Substitutions in a minibinder against a Haemophilus pentapeptide repeat protein

The target is a pentapeptide repeat-containing protein from Haemophilus, or possibly one domain of it.

Target sequence: MYIAIKDETLNEILEQHEIWVRSNKEQGKQAKFSGYTLANKIISNKDLLEASFYGAALVNTTFENTRLENTDFKDTKAIDANFYNCNLTNSNFSLADLTNANFHNSNILNAKF

Starting binder: MEDKIHVVEFNDSGGNEILIVQVRLKGRSFAFPFNLNGLSRDIIEEFRKFLADAEKVFKDSEEFKELEAKFSEAVRKYKEKEEKE

This is the structural model for those sequences.
């Protein structure tokens, strides 16, 4: 059972994550989306270094042009997800459903599947 | 939940043609990336073993047939390059 994320909540999580990254993890909060569905949301042009989408639903979610290094995508439902032009180095997609996902022009060096 | 093979194909940021092969078989799931521009004799032999095993279950799958065709073409290109050396 997934909780549909509201835009206000999504934006707050993303803002806290940006602070977390820029403060070298000393302020803000790491983004964690477990239990949420982000269906049809647009999360592009972001710095999501080490964010966690573990167990989230990402159906038709857009991440174009986004830094997703060391990001946790384990056990995600990422059907039709769009990762066009992303840095996905060292990310983890183990047990993810990647049906029709778009990885074009992305860097998947050392990504796990 | 039924047995399934699914292939995600794309060109990565380095211009490599990548296949992500996802398999669900008798309740187990696994996946791996396969770089069609990074073949070696060892990689080819290992992938042939995977294809032989997968054929036993997925021989009628259109995604499996397409996977075989892409692999065969990639091996053909690899052998052409190897003969030029």
């Amino acid at each position: 059972m997934y909780i549909a994320i509201k835009d206000e909540t999504l934006n707050e999580i993303l803002e806290q994550h940006e602070i977390w990254v820029r403060s070298n993890k000393e302020q803000g909060k790491q983004a964690k989306f477990s239990g949420y569905t982000l269906a049809n949301k647009i999360i592009s042009n972001k710095d999501l270094l080490e964010a966690s989408f573990y167990g989230a639903a990402l159906v038709n979610t857009t991440f174009e042009n986004t830094r997703l290094e060391n990001t946790d995508f384990k056990d995600t439902k990422a059907i039709d997800a769009n990762f066009y032009n992303c840095n996905l180095t060292n990310s983890n997609f183990s047990l993810a459903d990647l049906t029709n996902a778009n990885f074009h022009n992305s860097n998947i060096l050392n990504a796990k599947f | 939940m039924e047995d399934k093979i699914h292939v995600v194909e794309f060109n990565d940021s380095g211009g490599n043609e990548i296949l992500i092969v996802q398999v669900r078989l008798k309740g187990r799931s696994f996946a791996f990336p396969f770089n069609l521009n990074g073949l070696s004799r060892d990689i080819i032999e290992e992938f042939r073993k995977f294809l032989a095993d997968a054929e036993k279950v997925f021989k009628d799958s259109e995604e499996f047939k397409e996977l075989e065709a892409k692999f065969s073409e990639a091996v053909r290109k690899y052998k052409e390059k190897e003969e030029k050396e």

Every structure and every effect on binding described here is a computed prediction, not a measurement.

1. Problem: The binder's His6 rests against target Thr99, while its Ser13 touches target Ser106 and Asn107 and hydrogen-bonds to Ser106, backbone to backbone. With isoleucine in place of His6 and valine in place of Ser13, is binding tighter, looser or the same? Solution: About the same, by prediction, so the starting design remains the incumbent. Both new residues keep the old contacts. Binder Arg24 gains a salt bridge to target Asp97 and binder Gln22 stops packing against target Leu98, changes that may offset each other.

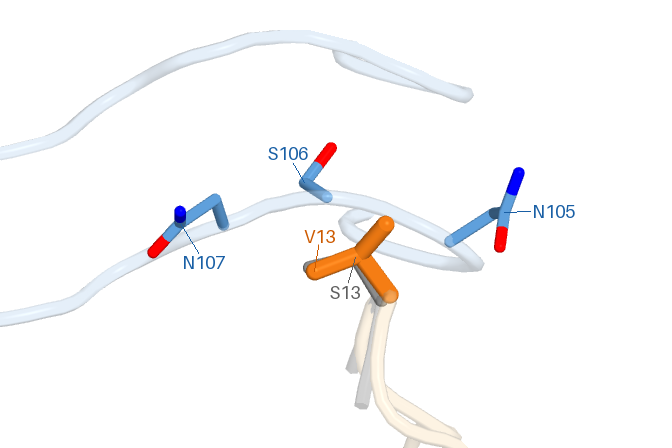
Valine in place of binder Ser13, near target Asn105, Ser106 and Asn107, with the old side chain gray, the new one orange and target residues blue. Each close-up shows one of several predicted models, with close polar atoms joined by dashes; the text counts only contacts that most of the models share.

2. Problem: Would valine in place of Ser13 alone, in the loop beside target Ser106 and Asn107, make the binder better? Solution: Probably not; it looks unchanged, and the incumbent stays. Valine keeps the packing and the backbone hydrogen bond, suggesting that the serine hydroxyl is dispensable.

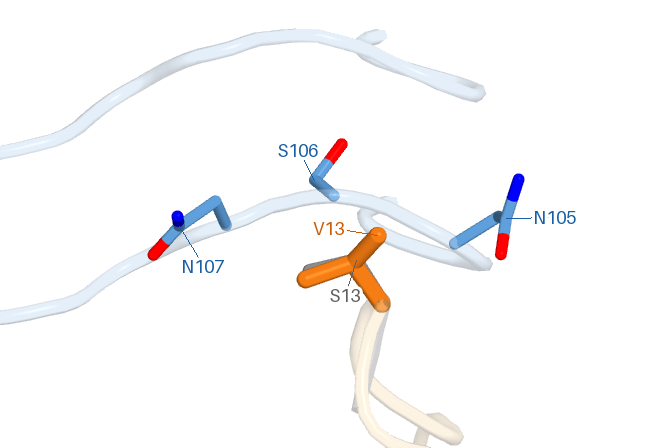
Valine in place of binder Ser13, with target Asn105, Ser106 and Asn107.

3. Problem: Binder Ile18, in the second strand, grazes target Ile108, and Pro33, in the third, lies against target Phe113. Does phenylalanine in place of Ile18, with glycine in place of Pro33, compromise recognition? Solution: Yes, predicted recognition is compromised, and the candidate is dropped. Phe18 settles against Ile108, but Gly33 hardly reaches Phe113. Lost cover on that ring may outweigh the gain, though the two effects cannot be separated.

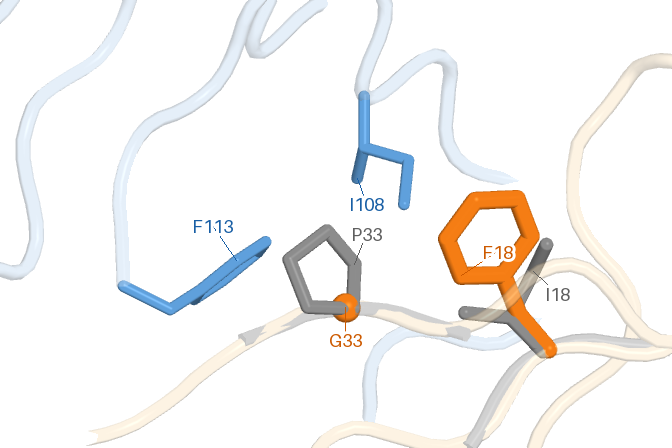
Phenylalanine in place of binder Ile18 and glycine in place of Pro33, with target Ile108 and Phe113.

4. Problem: Asp12, in the binder's first strand, only brushes target Asn105 and Ser106. What happens to binding with glutamine in place of Asp12? Solution: Binding probably deteriorates sharply, so the incumbent stays. Glutamine skims the target from Asn105 to Leu109, while binder Ser13 loses its packing on Ser106 and Asn107. The short, charged aspartate may help shape the adjoining loop, a role its own faint contacts would not reveal.

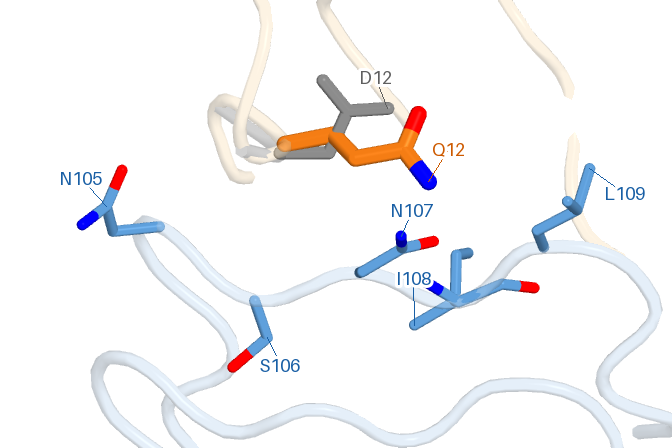
Glutamine in place of binder Asp12, with target Asn105 through Leu109.

5. Problem: The backbone of binder Asn11 hydrogen-bonds to that of target Asn105. Does proline in place of Asn11 sacrifice binding strength? Solution: Yes, much of the predicted strength is sacrificed, and the candidate is discarded. No reliable bound arrangement emerges. Proline lacks an amide hydrogen and restricts the backbone, so it probably disrupts this strand's pairing with the target.

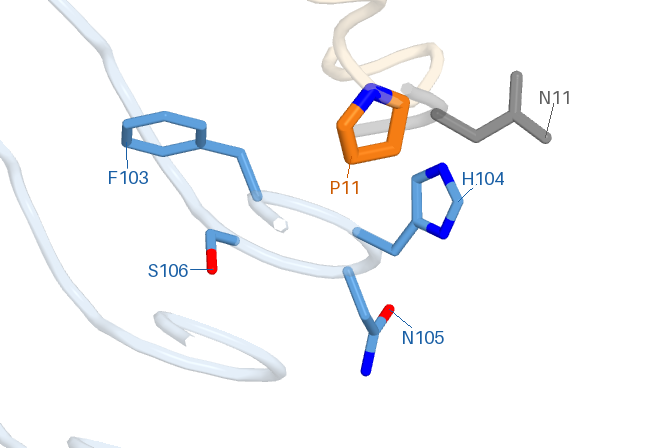
Proline in place of binder Asn11, with target Phe103 through Ser106.

6. Problem: Ala31, in the binder's third strand, presses against target Phe113. Does glycine in place of Ala31 reduce affinity? Solution: No, predicted affinity increases, and this candidate becomes the incumbent. Gly31 forms a hydrogen bond between its backbone and that of Phe113, although binder Gln22 loses its bond to the backbone of target Leu98. Removing the methyl group plausibly lets the two main chains approach each other.

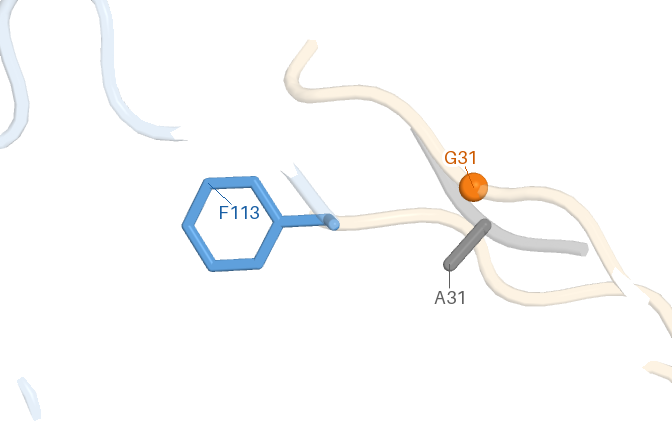
Glycine in place of binder Ala31, with target Phe113.

7. Problem: Ala74, in the binder's second helix, has no lasting contact with the target. Is binding tighter, looser or the same with isoleucine in place of Ala74? Solution: Looser, by prediction, so the incumbent stays. Ile74 is also away from the target, yet binder Ile20 loses target Phe103 and binder Ser29 picks up target Leu95. The added bulk may shift the binder's strands indirectly.

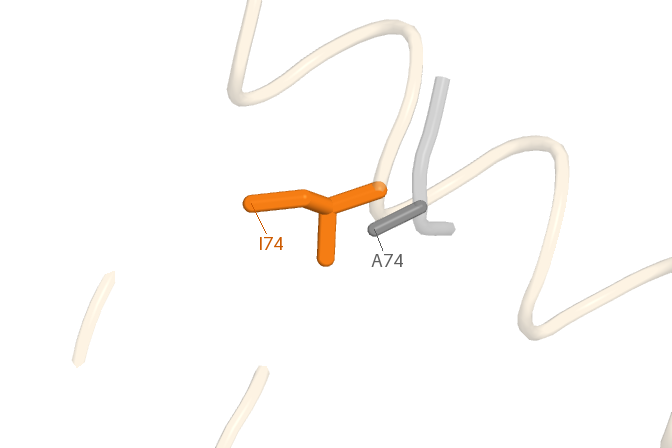
Isoleucine in place of binder Ala74, with the old binder laid onto the new pose and no target residue near enough to draw.

8. Problem: Binder Phe10 nestles against target Phe103, His104 and Ile108, and Asn11 pairs with the backbone of target Asn105. Would leucine in place of Phe10, with glycine in place of Asn11, make the binder better? Solution: Probably not; it looks far worse and is dropped. The complex has no dependable predicted geometry. Leucine offers less surface than the ring and glycine can loosen a strand, so either or both could be responsible.

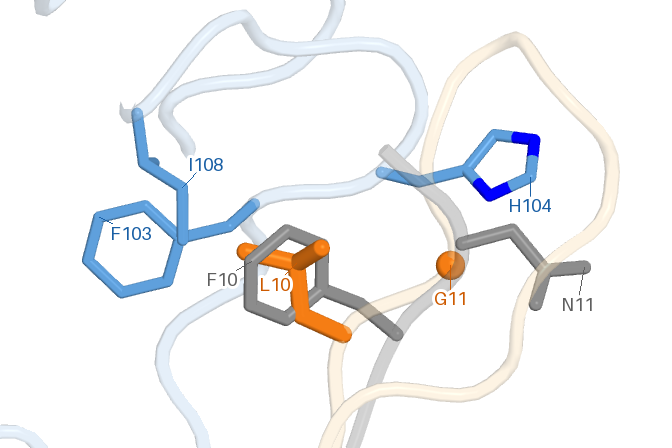
Leucine in place of binder Phe10 and glycine in place of Asn11, with target Phe103, His104 and Ile108.

9. Problem: Val8, in the binder's first strand, sits against target Leu98 and Phe103. Does aspartate in place of Val8 compromise recognition? Solution: Yes, predicted recognition is severely compromised, and the incumbent stays. The binder finds no convincing position on the target. Burying a charge against these hydrophobic side chains probably costs hydration that nothing repays.

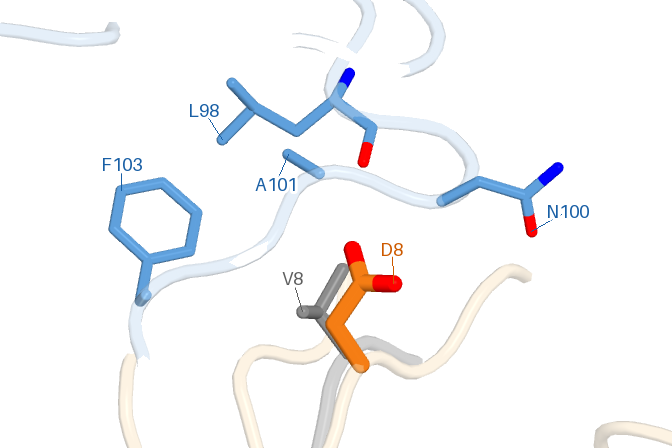
Aspartate in place of binder Val8, with target Leu98, Asn100, Ala101 and Phe103.

10. Problem: Glu55, in the binder's first helix, makes no consistent target contact. What happens to binding with glutamine in place of Glu55? Solution: Binding probably stays level, and the substitution is not kept. Glutamine also stays clear of the target, and this charge appears to matter little.

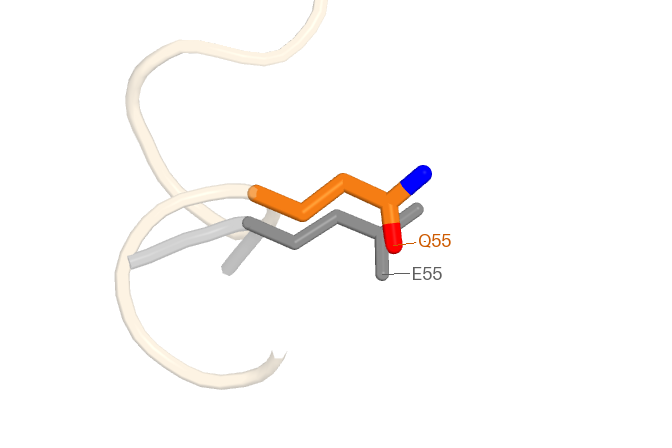
Glutamine in place of binder Glu55, with no target residue near enough to draw.

11. Problem: Binder Val8 touches target Leu98 and Phe103, while Phe32, in the third strand, only skims target Phe113. Does threonine in place of Val8, with methionine in place of Phe32, sacrifice binding strength? Solution: Yes, predicted strength falls, and the incumbent stays. Thr8 keeps Phe103 but loses Leu98, and Met32 remains marginal. Threonine has valine's shape with a hydroxyl replacing a methyl, which may suit this nonpolar patch poorly, though methionine could share the blame.

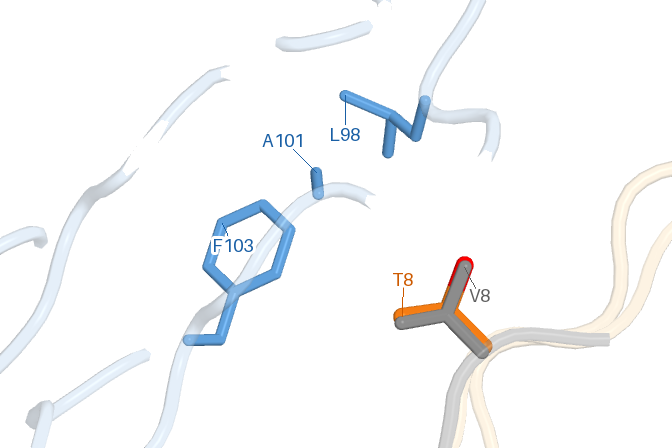
Threonine in place of binder Val8, with target Leu98, Ala101 and Phe103.

12. Problem: Binder Pro33 lies against target Phe113. Does alanine in place of Pro33 reduce affinity? Solution: No, predicted affinity seems steady, and the incumbent keeps its proline. Alanine still packs against Phe113, which the earlier glycine scarcely reached, so a small nonpolar side chain appears sufficient.

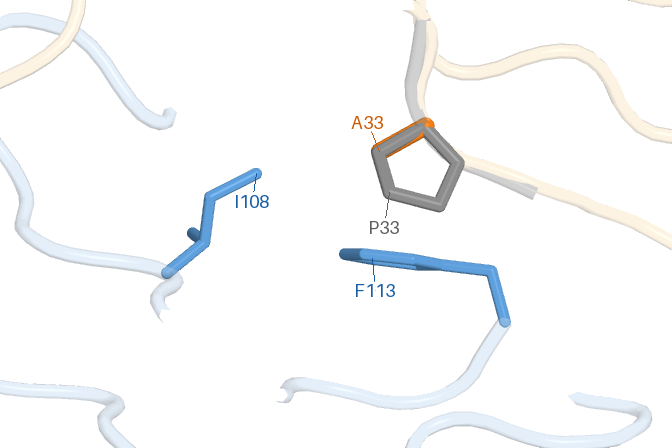
Alanine in place of binder Pro33, with target Ile108 and Phe113.

13. Problem: Binder Ser13 touches target Ser106 and Asn107 and bonds to the Ser106 backbone. Is binding tighter, looser or the same with alanine in place of Ser13? Solution: About the same, by prediction, so serine stays. Alanine preserves these contacts just as valine does, suggesting that this position works mainly through its backbone.

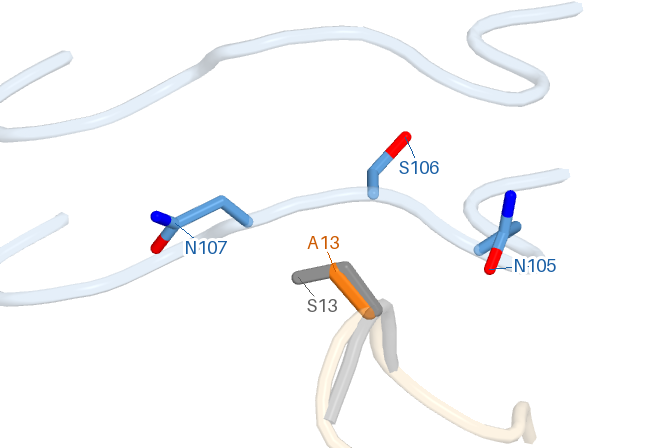
Alanine in place of binder Ser13, with target Asn105, Ser106 and Asn107.

14. Problem: In the binder's second strand, Ile18 grazes target Ile108, while Gln22 leans on target Leu98 and hydrogen-bonds to the backbone of target Ala96. Would valine in place of Ile18, with isoleucine in place of Gln22, make the binder better? Solution: Probably not; it looks worse and is set aside. Val18 still only grazes Ile108, which binder Ile20 now contacts. Ile22 keeps Leu98 but has no polar group for Ala96. That missing bond is a plausible cause, although neither substitution is tested alone.

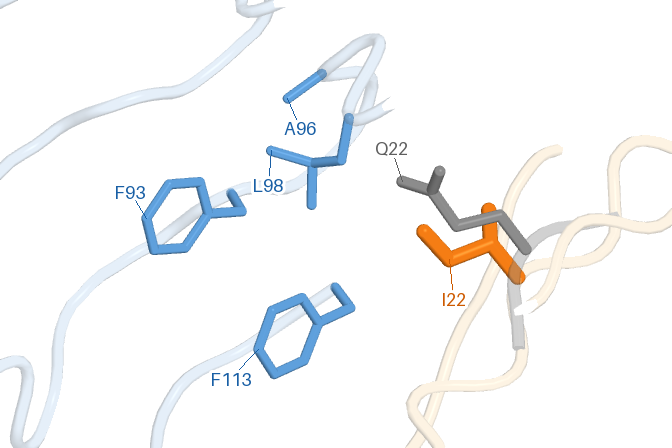
Isoleucine in place of binder Gln22, with target Phe93, Ala96, Leu98 and Phe113.

15. Problem: Binder His6 rests against target Thr99, and Glu66, in the second helix, has no lasting target contact. Does isoleucine in place of His6, with lysine in place of Glu66, compromise recognition? Solution: No, predicted recognition improves, and both substitutions join Gly31 in the new incumbent. Ile6 lies against target Asp97, binder Lys4 gains a salt bridge to that aspartate, and Lys66 stays off the target. The salt bridge may help, but neither substitution can claim the credit, especially as Ile6 brings no gain in the first candidate.

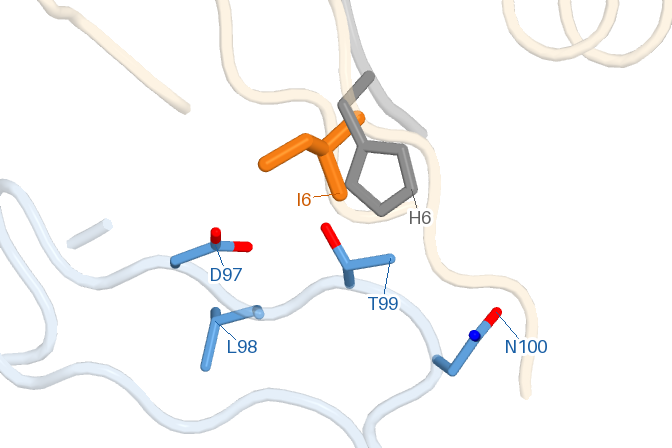
Isoleucine in place of binder His6, with target Asp97 through Asn100.

16. Problem: Binder Val8 meets target Leu98 and Phe103, and Asn11 pairs with the backbone of target Asn105. What happens to binding with alanine in place of Val8 and isoleucine in place of Asn11? Solution: Binding probably deteriorates greatly, so the incumbent stays. Ile11 keeps the backbone bond and adds packing on target His104, but Ala8 loses steady contact and binder Lys4 loses its salt bridge. Alanine may be too short for the hydrophobic patch, though isoleucine's part is unresolved.

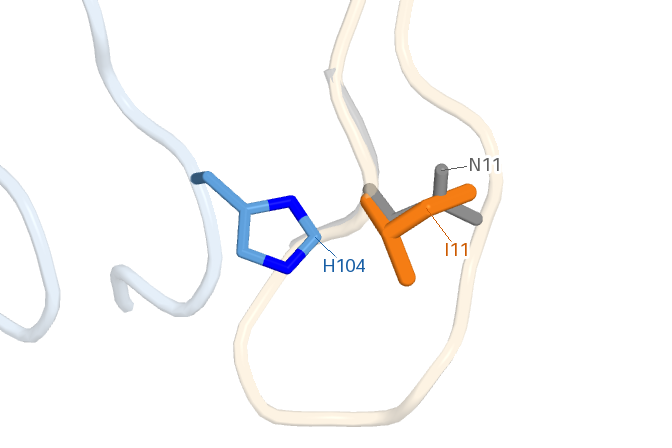
Isoleucine in place of binder Asn11, with target His104.

17. Problem: Binder Lys4 forms a salt bridge with target Asp97, and Phe10 contacts target Phe103, His104 and Ile108. Does leucine in place of Lys4, with tryptophan in place of Phe10, sacrifice binding strength? Solution: Yes, predicted strength drops steeply, and the candidate is discarded. No trustworthy bound structure results. Leucine cannot form the salt bridge and tryptophan may be too large for its site; either could contribute.

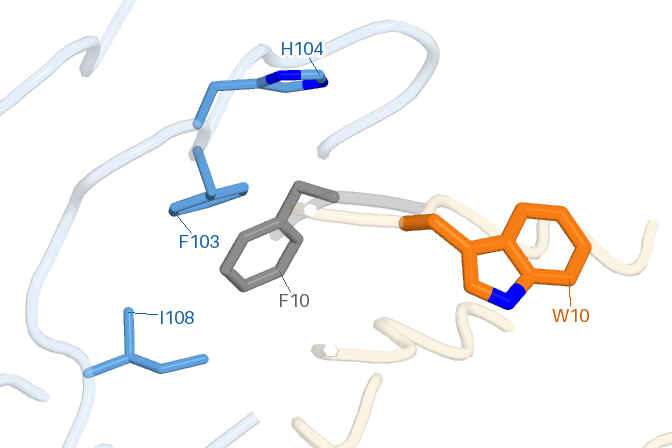
Tryptophan in place of binder Phe10, with target Phe103, His104 and Ile108.

18. Problem: Binder Lys4 pairs with target Asp97, and Pro33 touches target Phe113. Does tyrosine in place of Lys4, with leucine in place of Pro33, reduce affinity? Solution: Yes, predicted affinity seems to decrease, and the incumbent stays. Tyr4 makes no lasting contact. Leu33 reaches target Ile108 as well as Phe113, and binder Gln22 regains its bond to the backbone of target Leu98. The lost salt bridge may outweigh these additions, or leucine may itself fit poorly.

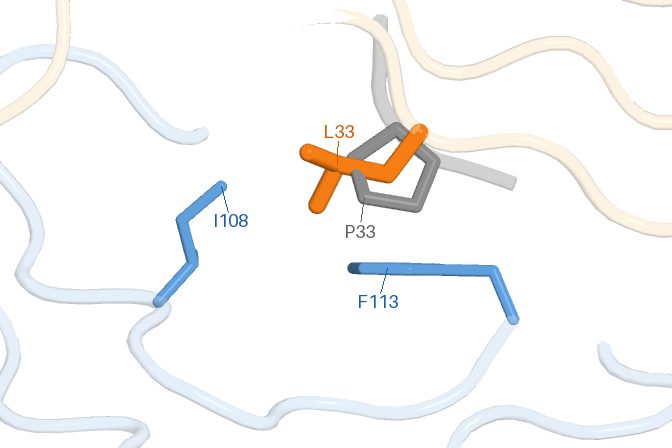
Leucine in place of binder Pro33, with target Ile108 and Phe113.

19. Problem: Binder Phe10 lies against target Phe103, His104 and Ile108. Is binding tighter, looser or the same with glutamine in place of Phe10? Solution: Far looser, by prediction, so phenylalanine stays. Gln10 retains only Phe103. Binder Ile20 picks up Ile108, but binder Ser13 loses its backbone bond to target Ser106 and its packing on Asn107. The ring probably both covers a hydrophobic surface and steadies the nearby loop.

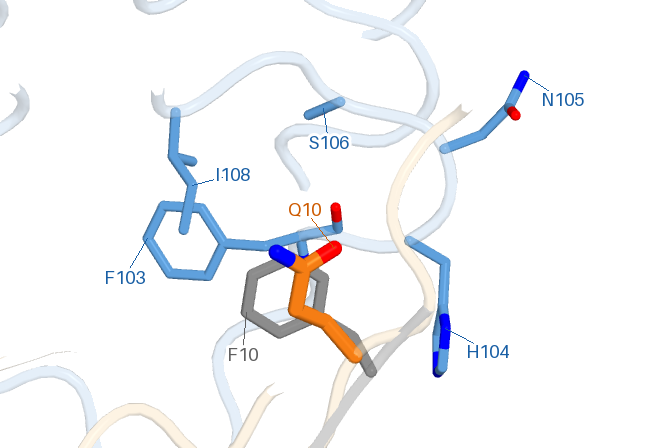
Glutamine in place of binder Phe10, with target Phe103 through Ser106 and Ile108.

The best design overall is candidate 15, with isoleucine in place of His6, glycine in place of Ala31 and lysine in place of Glu66. Its interface is confidently modelled, and its predicted binding is far better than that of the starting design.

Final binder: MEDKIIVVEFNDSGGNEILIVQVRLKGRSFGFPFNLNGLSRDIIEEFRKFLADAEKVFKDSEEFKKLEAKFSEAVRKYKEKEEKE

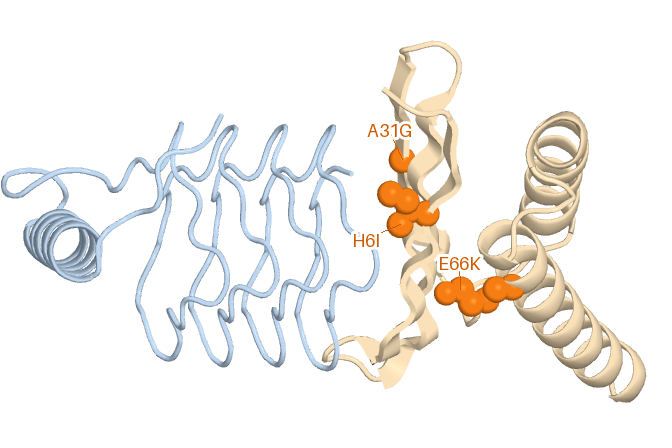
The final complex, with the target pale blue, the binder pale orange and the side chains that differ from the start as orange spheres.

For this target, the predictions favor binder strands that cover the hydrophobic Leu98, Phe103, Ile108 and Phe113 while hydrogen-bonding to the target's backbone. On the binder, they favor valine at position 8 and phenylalanine at 10, supported by Ile20, with a small nonpolar residue such as proline or alanine at 33. The backbones of binder residues 11, 13 and 31 bond to target Asn105, Ser106 and Phe113, respectively. Glycine is preferred to alanine at 31, while 13 accepts serine, alanine or valine.

At the polar edge, the favored design has Lys4 and Ile6 against target Asp97, Gln22 bonding to the backbone of target Ala96, and Arg24 bonding to the backbones of target Leu95 and Ala96. The predictions argue against aspartate at binder position 8, glutamine at 10 or 12, proline at 11 and the bulkier isoleucine at 74. Less certainly, because the evidence comes from paired substitutions, they also discourage shrinking Val8 or giving it a hydroxyl, resizing Phe10, putting glycine at 33, and removing the charge of Lys4 or the amide of Gln22.